The starting design is a 71-residue minibinder that lays two helices against its target, alkyl hydroperoxide reductase subunit AhpC, a peroxiredoxin from Gammaproteobacteria.

Target sequence: MNGIGRTFLLAFLSLSVSFSVYAGKLDTPLPAPEFSQTDADSWFNSPPLSLKALRGKVVMLDFWTFDCWNCYRSFPWMHELEQTLADEAFTVIGVHTPEFPHERVRANVKAKIDEFELHHPVMMDNNFTYWQMMGNKYWPTFYLIDKQGRVRSIYIGETHAGSTQARAIEKDIRELLRE

Starting binder sequence: QSFSSSESKSELYELYQILFQMYLQLQEMKEQIMKAVKDEELRKIIKEIFKEYKKAFVKAFEELMELLKNQ

Co-folded model of the target and the binder:
């Protein structure tokens, strides 16, 4: 096999790997970047938050957008999770990163937050700034952040109460709460 | 030369995004290689290679976080 054939084989293998996106527990906790929006107008259900101020709490980030089927079909599970953990040092932070132009409109996002009965804080991410900082690629994606502000695990996709992914997320959160 | 704080902060976040994305890709690559490789000696070598990459990324993240603290 000459050098040209080896080059195409390596390029093919690289292309195959580039279709994969990591999900699961990280080998090393990595510090999460701070929230990218500091303006009150970029936040719903709270004043602007920082991960520094959330130290001591386990945080689940939820990257979502309001016409995302997989996102809003996960909210029943998320409501149960928040109810079950209401007395724990735990919070959900929504990051609304739009897929379509109408999803960039603040009034539309507010109306959908009310419709979906989301009461946890939500940050608007209209320019994909926080999405890119986290290296995110899908809606929904859930990031678990420990009490020290470090990313510990990443879960991708629609999640239902009682599902394998729901149980994995819930187990991870309880382990992080006990640290 | 001293950093301009607003320009420095933007560049540091860009670097953070790049390092974070690179780490996630390397961890996925490690997982895929470890699923395919069965030979125990080769698996040990692969684990050591990724252990060294992990050390470099941890160092880079620690230095980056120190720079962000001085904002």
């Amino acid at each position: 096999m000459n050098g040209i054939g080896r080059t195409f084989l390596l390029a093919f293998l690289s292309l195959s790997v580039s279709f994969s996106v990591y999900a699961g527990k990280l080998d090393t906790p990595l510090p999460a970047p701070e929230f990218s929006q500091t303006d009150a107008d970029s936040w719903f259900n709270s004043p602007p938050l920082s991960l520094k101020a959330l130290r001591g709490k386990v945080v689940m980030l939820d990257f979502w957008t309001f016409d995302c089927w997989n996102c809003y079909r996960s909210f029943p599970w998320m409501h149960e999770l928040e109810q079950t953990l209401a007395d724990e040092a735990f919070t959900v932070i929504g990051v609304h990163t739009p897929e379509f132009p109408h999803e960039r409109v603040r009034a539309n996002v507010k109306a959908k937050i009310d419709e979906f009965e989301l009461h946890h804080p939500v940050m608007m991410d209209n320019n994909f700034t926080y999405w890119q900082m986290m290296g995110n690629k899908y809606w929904p994606t859930f990031y678990l952040i420990d009490k020290q502000g470090r990313v510990r695990s990443i879960y991708i996709g629609e999640t239902h109460a009682g599902s394998t992914q729901a149980r994995a997320i819930e187990k991870d959160i309880r382990e992080l709460l006990r640290e | 030369q001293s950093f301009s704080s607003s320009e420095s902060k933007s560049e540091l976040y860009e670097l953070y995004q790049i390092l974070f994305q690179m780490y996630l890709q390397l961890q996925e690559m490690k997982e895929q290689i470890m699923k395919a490789v069965k030979d125990e000696e080769l698996r040990k070598i692969i684990k050591e290679i990724f252990k060294e990459y992990k050390k470099a990324f941890v160092k880079a993240f620690e230095e980056l976080m120190e720079l962000l603290k001085n904002q």

All structures and binding outcomes here are computational estimates, and none has been measured.

The binder's first helix makes most of the contacts. Tyr13, Tyr16 and Gln17 lie along target Pro31 to Pro33, Gln132 and Met133. Phe20 and Leu24 meet a largely hydrophobic surface that includes target Leu30, Met134 and Ile154, while Gln27 and Lys30 make polar contacts with target Asp27. From the second helix, Lys54, Val58, Phe61 and Met65 follow the target loop between Asp27 and Pro31.

Each variant applies a few swaps to the baseline, the best binder so far, and is compared with it.

## Variant 1: Gln27Arg/Val58Thr

Predicted binding is weaker with Gln27Arg/Val58Thr. In the baseline, Gln27 hydrogen bonds to target Tyr22 and Asp27 and to the loop backbone, while Val58 rests against target Thr28. Arginine might seem a good partner for an aspartate, but it is longer than glutamine and its side chain cannot accept hydrogen bonds. The variant has no reliable placement, so its new contacts are unknown.

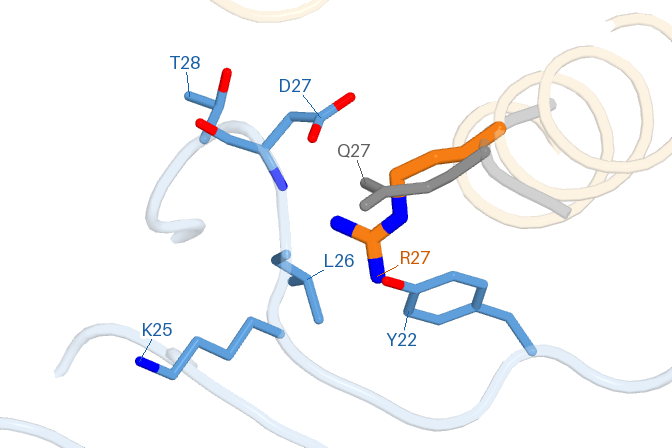
Gln27Arg is overlaid on the baseline pose near target Tyr22 and Asp27, with the old side chain gray, the new one orange and target residues blue. Throughout, dashed lines are the polar contacts of just the one model drawn; the text counts only contacts that most of the models share.

## Variant 2: Phe20His/Gln21Lys/Leu24Ile

Phe20His/Gln21Lys/Leu24Ile gives a predicted loss. The original Phe20 sits against target Leu30, Met134 and Val151, Gln21 against target Gly135, and Leu24 against target Tyr22 and Ile154. A polar histidine may suit this oily patch poorly, and isoleucine branches closer to the backbone than leucine. The model settles on no clear arrangement, leaving these as inferences.

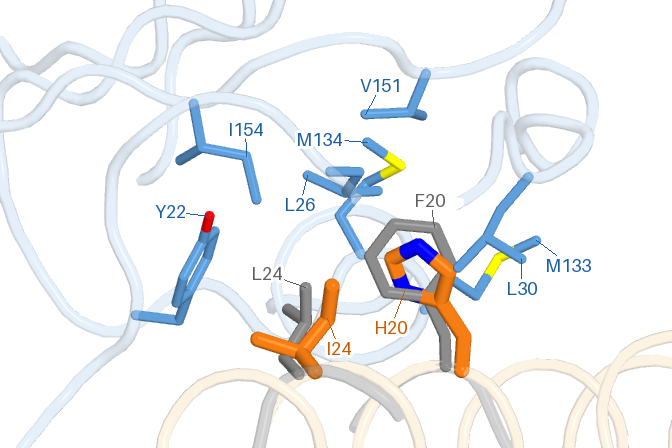
Phe20His and Leu24Ile are overlaid on the baseline pose among target Tyr22, Leu30, Met134 and Ile154.

## Variant 3: Gln21Glu/Phe61Leu

With Gln21Glu/Phe61Leu, predicted binding is about the same. Gln21 lies against target Gly135, whereas Glu21 only grazes it and target Lys137. Leu61 keeps the phenylalanine's contact with target Leu30 but loses target Pro31, against which binder Tyr16 also stops packing. This pose seems to tolerate a little less packing, and the starting design remains the baseline.

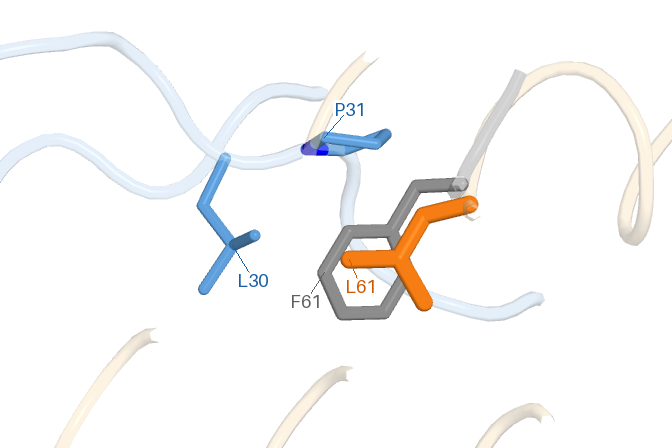
Phe61Leu appears beside target Leu30 and Pro31, with the old binder laid onto the new pose.

## Variant 4: Tyr16Asn/Gln27His/Glu28Arg

Tyr16Asn/Gln27His/Glu28Arg weakens predicted binding. Tyr16 covers target Pro31 to Pro33 and hydrogen bonds to the backbone there, a reach that the small asparagine is unlikely to match. Histidine alters the geometry available for Gln27's hydrogen bonds, and Arg28 reverses the charge beside target Ser20 and Tyr22. Any of these could matter, but the docking is too uncertain to say which.

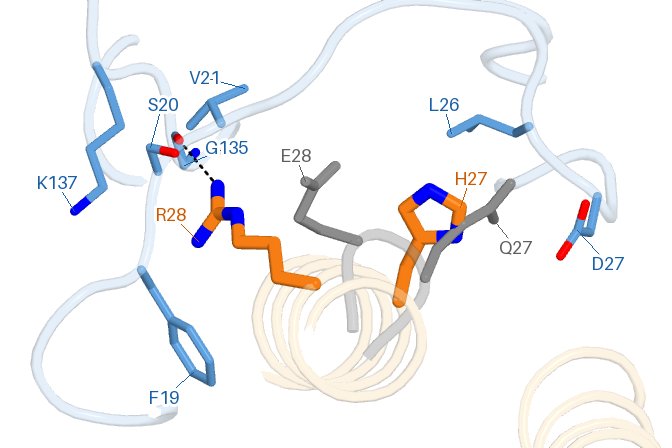
Gln27His and Glu28Arg are drawn with target residues including Phe19, Ser20, Leu26 and Asp27.

## Variant 5: Phe20Thr/Glu31Ile

A predicted loss follows Phe20Thr/Glu31Ile. Replacing Glu31 removes a negative charge close to target Asp27, which in principle eases repulsion. Threonine, however, is far too small to fill the space Phe20 occupies between target Leu30 and Met134. No trustworthy pose emerges, though a second loss involving Phe20 suggests that its hydrophobic bulk matters.

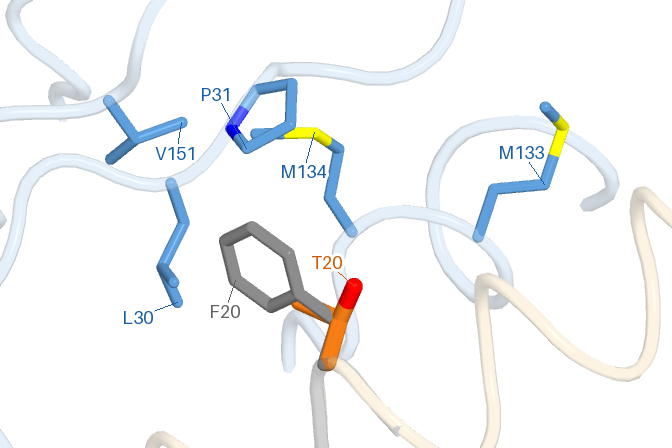
Phe20Thr is overlaid on the baseline pose beside target Leu30, Met134 and Val151.

## Variant 6: Tyr16Phe/Gln17Thr/Gln25Leu

Predicted binding is much stronger with Tyr16Phe/Gln17Thr/Gln25Leu. Lacking the hydroxyl, Phe16 gives up the hydrogen bonds to the backbone of target Pro31 and Ala32 and packs on target Pro33 and Met133. Thr17 loses the glutamine's packing but keeps a hydrogen bond to the backbone of target Gln132, and adds another there through its own backbone. Leu25 has no lasting contact, where Gln25 only brushed the target.

Elsewhere, Tyr13 gains target Thr129 and Gln132, and Phe20 trades target Val151 for Gly135, although Tyr23 and Gln27 each lose a contact. The smaller side chains at 16 and 17 may let the helix sit closer to the target, but no swap is tested alone. All three pass into the new baseline.

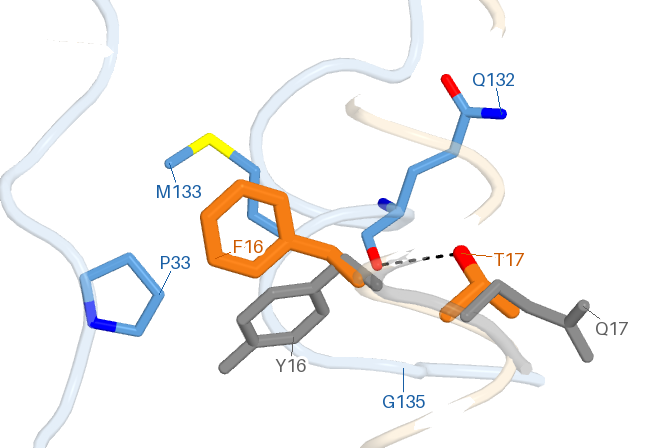
Tyr16Phe and Gln17Thr appear near target Pro33, Gln132 and Met133, with the old binder laid onto the new pose.

## Variant 7: Met29Gln/Glu31Arg/Gln32Leu

Met29Gln/Glu31Arg/Gln32Leu brings a large predicted loss. Gln29 reaches target Leu13 and Val17, where the methionine had no stable contact. Arg31 removes the like-charge pairing with target Asp27 but finds no partner, and position 32 is unengaged before and after. Binder Phe20 loses target Tyr143 and Glu62 loses target Pro31, yet the contacts do not clearly explain so large a drop.

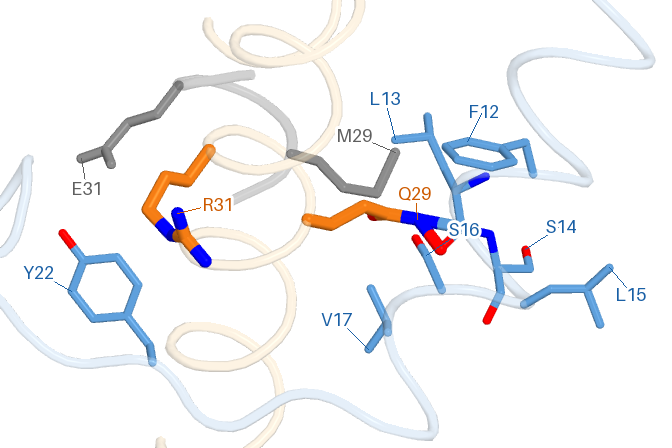
Met29Gln and Glu31Arg are shown with target Phe12 to Val17 and Tyr22.

## Variant 8: Leu25Gln/Lys54Gln

Leu25Gln/Lys54Gln yields a predicted gain. Position 25 returns to glutamine and merely skims target Phe19, so the leucine appears unnecessary for the earlier improvement. Lys54's salt bridge with target Asp27 gives way to Gln54 hydrogen bonding and packing with both target Asp27 and Thr28. Binder Val58 also picks up target Leu30.

An amide can both donate and accept hydrogen bonds, which may suit this loop better than a second positive charge alongside binder Lys30. Both swaps are carried forward as the baseline.

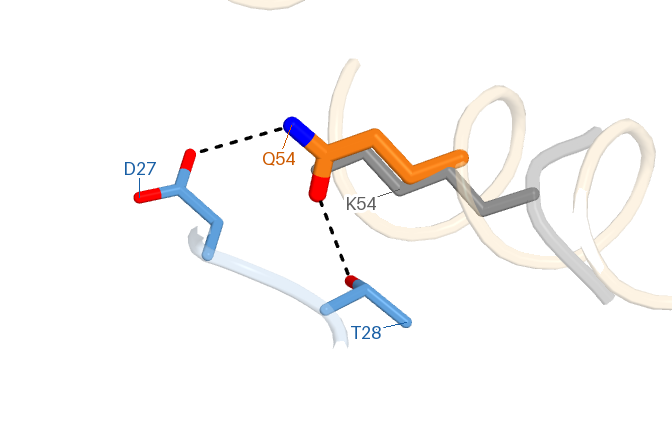
Lys54Gln is shown next to target Asp27 and Thr28.

## Variant 9: Ile49Thr/Phe57Tyr

Ile49Thr/Phe57Tyr leaves predicted binding essentially unchanged. Both second-helix positions become more polar, but neither holds a contact with the target before or after. Gln27 gains packing on target Leu26, while Gln54 loses its hold on target Asp27, suggesting that this particular bond is dispensable. The baseline stays.

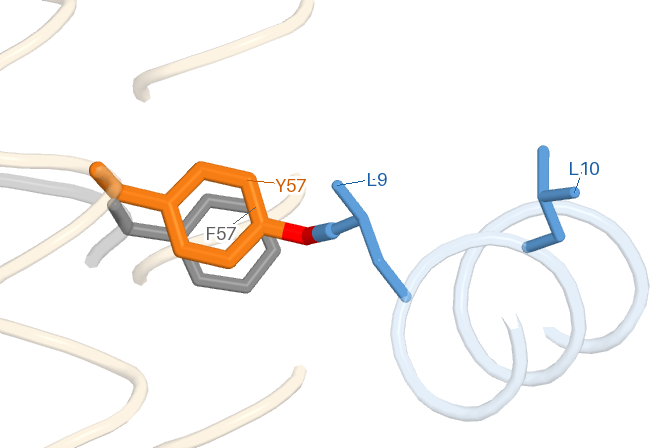
Phe57Tyr is drawn with target Leu9 and Leu10.

## Variant 10: Gln21Leu/Met65Val

Predicted binding is much weaker with Gln21Leu/Met65Val. In this baseline, Gln21 hydrogen bonds to the backbone of target Gly135 and packs on target Lys137. Leucine can touch the glycine but has no side-chain group to bond with it. The shorter Val65 scarcely reaches target Pro31, against which Met65 packs.

Binder Tyr13 stops packing on target Gln132, and Thr17 loses its backbone-to-backbone bond there. Contacts gained at Gln25, Gln27 and Val58 apparently do not compensate.

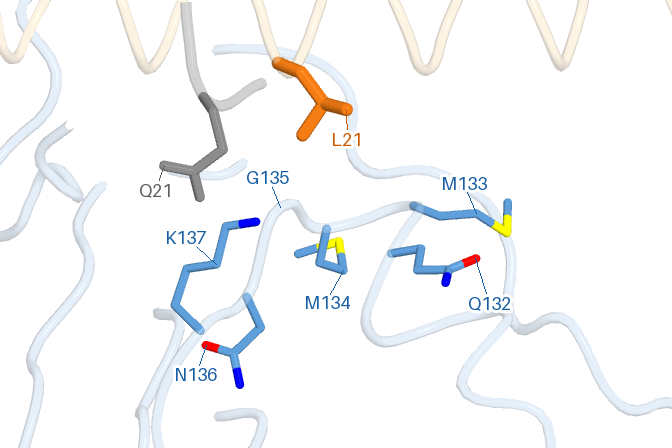
Gln21Leu is shown beside target Gln132 to Lys137.

## Variant 11: Gln21Ala/Lys30Arg/Lys51Phe

Gln21Ala/Lys30Arg/Lys51Phe also produces a large predicted loss. Ala21 drops the glutamine's contacts with target Gly135 and Lys137. Arg30 preserves the salt bridge with target Asp27, and Phe51 touches target Thr28 as faintly as the lysine did. Position 21 is therefore the likeliest cause, though Phe20, Glu28 and Val58 each lose packing too. The tolerated glutamate of variant 3 at least retained glutamine's length and polarity, albeit on an earlier baseline.

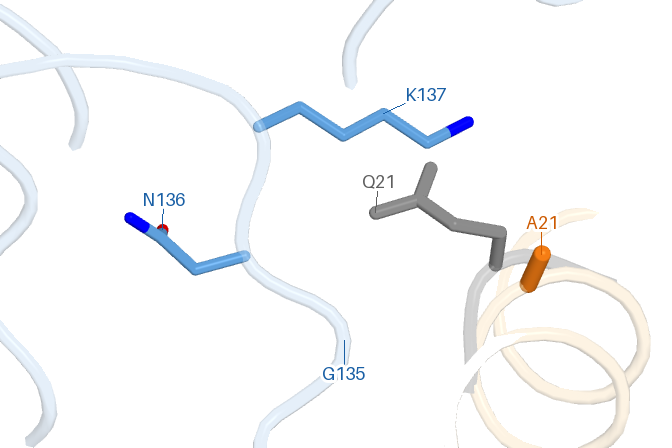
Gln21Ala is shown by target Gly135, Asn136 and Lys137.

## Variant 12: Phe16Tyr/Val58Ala

Under Phe16Tyr/Val58Ala, predicted binding is far weaker. The restored hydroxyl bonds again to the backbone of target Pro31, but the ring leaves target Met133. Ala58 loses the valine's packing on target Leu30. The binder shifts, and several contacts gained in variant 6 disappear, including Tyr13's with target Thr129 and Gln132. The extra hydrogen bond may favor a poorer seating, although the smaller residue at 58 could also be responsible.

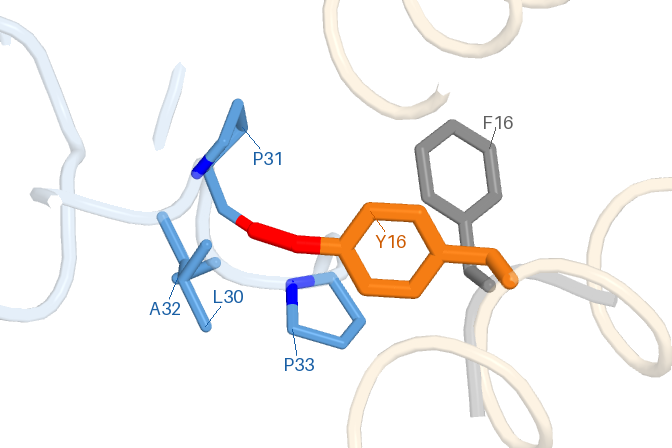
Phe16Tyr appears along target Leu30 to Pro33, with the old binder laid onto the new pose.

## Variant 13: Glu41Lys/Phe61Leu/Met65Val

The outcome of Glu41Lys/Phe61Leu/Met65Val is a predicted loss. Position 41 makes no persistent target contact with either charge. Phe61 spans target Leu30 and Pro33, whereas Leu61 meets target Leu30 and Pro31, and Val65 again hardly reaches that proline. As the pose shifts, Phe16 leaves target Met133 and Tyr13 loses target Thr129 and Gln132. Bulk on the second helix may help hold the first in place.

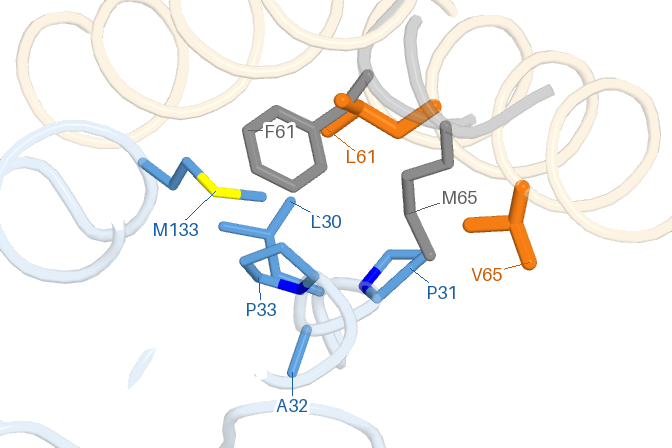
Phe61Leu and Met65Val are shown with target Leu30 to Pro33 and Met133.

## Variant 14: Phe16Trp/Tyr23His/Phe61Arg

Phe16Trp/Tyr23His/Phe61Arg sharply weakens predicted binding. The larger Trp16 keeps target Pro33 but loses Met133. His23 packs on target Thr28 and Leu30 without the tyrosine's hydrogen bond to the Thr28 backbone. Arg61 exchanges hydrophobic packing for a bond to the backbone of target Pro31. The binder moves and Tyr13 again loses target Thr129 and Gln132, suggesting that these replacements together fit the surface less well.

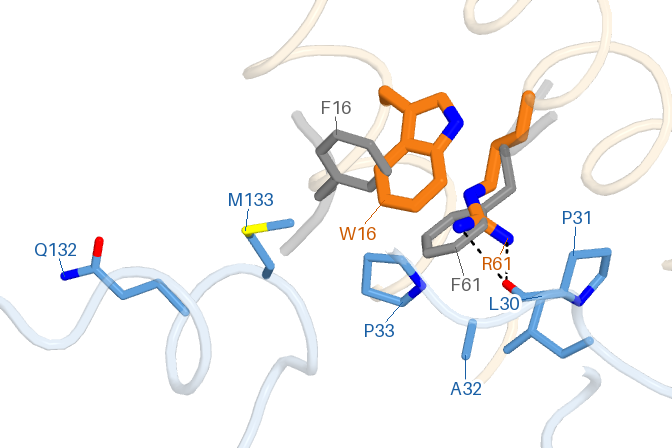
Phe61Arg and Phe16Trp are drawn with target Leu30 to Pro33, Gln132 and Met133.

## Variant 15: Phe61Leu/Glu62Gln

For Phe61Leu/Glu62Gln, the predicted loss is large. Leu61 again exchanges target Pro33 for Pro31, and Gln62 only grazes target Pro31, where the glutamate packed. Tyr13 and Phe16 lose the same contacts as in variant 13, pointing to the shared Phe61Leu without isolating it. That swap was tolerated in variant 3, perhaps because Phe61 did not yet pack on target Pro33.

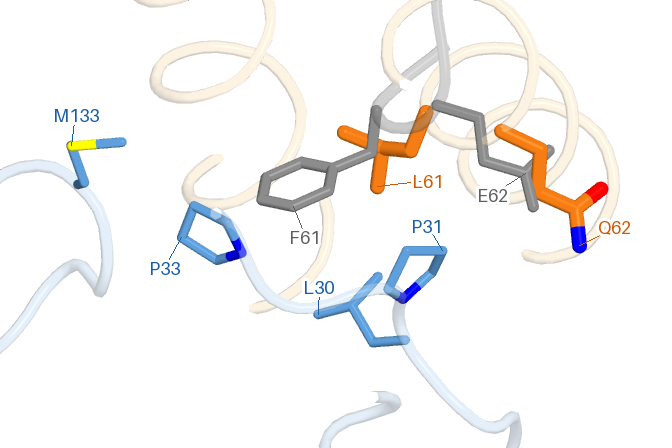
Phe61Leu and Glu62Gln are shown near target Leu30, Pro31, Pro33 and Met133.

## The final design

The best design overall is variant 8, which differs from the start by Tyr16Phe/Gln17Thr/Lys54Gln. Its predicted binding is much stronger than the starting design's, and its interface is modelled with confidence.

Final binder sequence: QSFSSSESKSELYELFTILFQMYLQLQEMKEQIMKAVKDEELRKIIKEIFKEYQKAFVKAFEELMELLKNQ

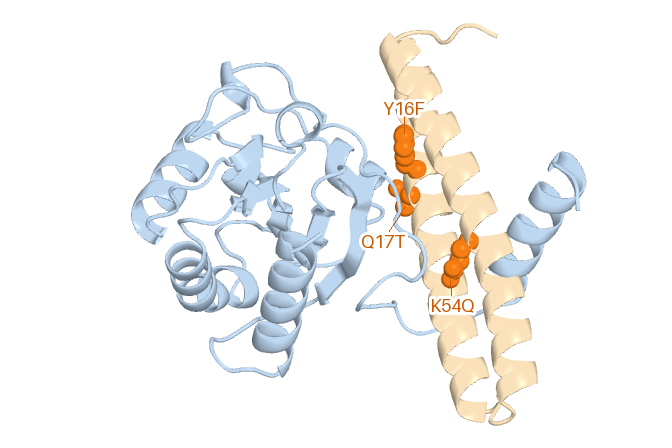
The whole final complex shows the target in pale blue and the binder in pale orange, with side chains that differ from the start as orange spheres.

## What this target wants

The predictions favor a hydrophobic center built from binder Phe16 against target Pro33 and Met133, Phe20 among target Leu30, Met134, Tyr143 and Ile154, and Leu24 against target Tyr22 and Ile154. On the second helix, they favor Val58, Phe61 and Met65 covering target Leu30, Pro31 and Pro33. At one edge, the preferred pose has Tyr13 on target Thr129 and Gln132, with a compact Thr17 bonding to the backbone of target Gln132.

Polar side chains suit the rim. Binder Gln21 reaches the backbone of target Gly135, and Tyr23, Gln27, Lys30 and Gln54 engage target Asp27 and Thr28.

Because the swaps came in groups, the cautions are inferences. The predictions discourage small or polar residues at binder position 20, nonpolar ones at 21, replacing Gln27, rings larger than phenylalanine at 16, and trimming 58, 61 or 65 in the final pose. An added hydrogen bond or a removed repulsion brings no predicted benefit in variants that also give up central packing.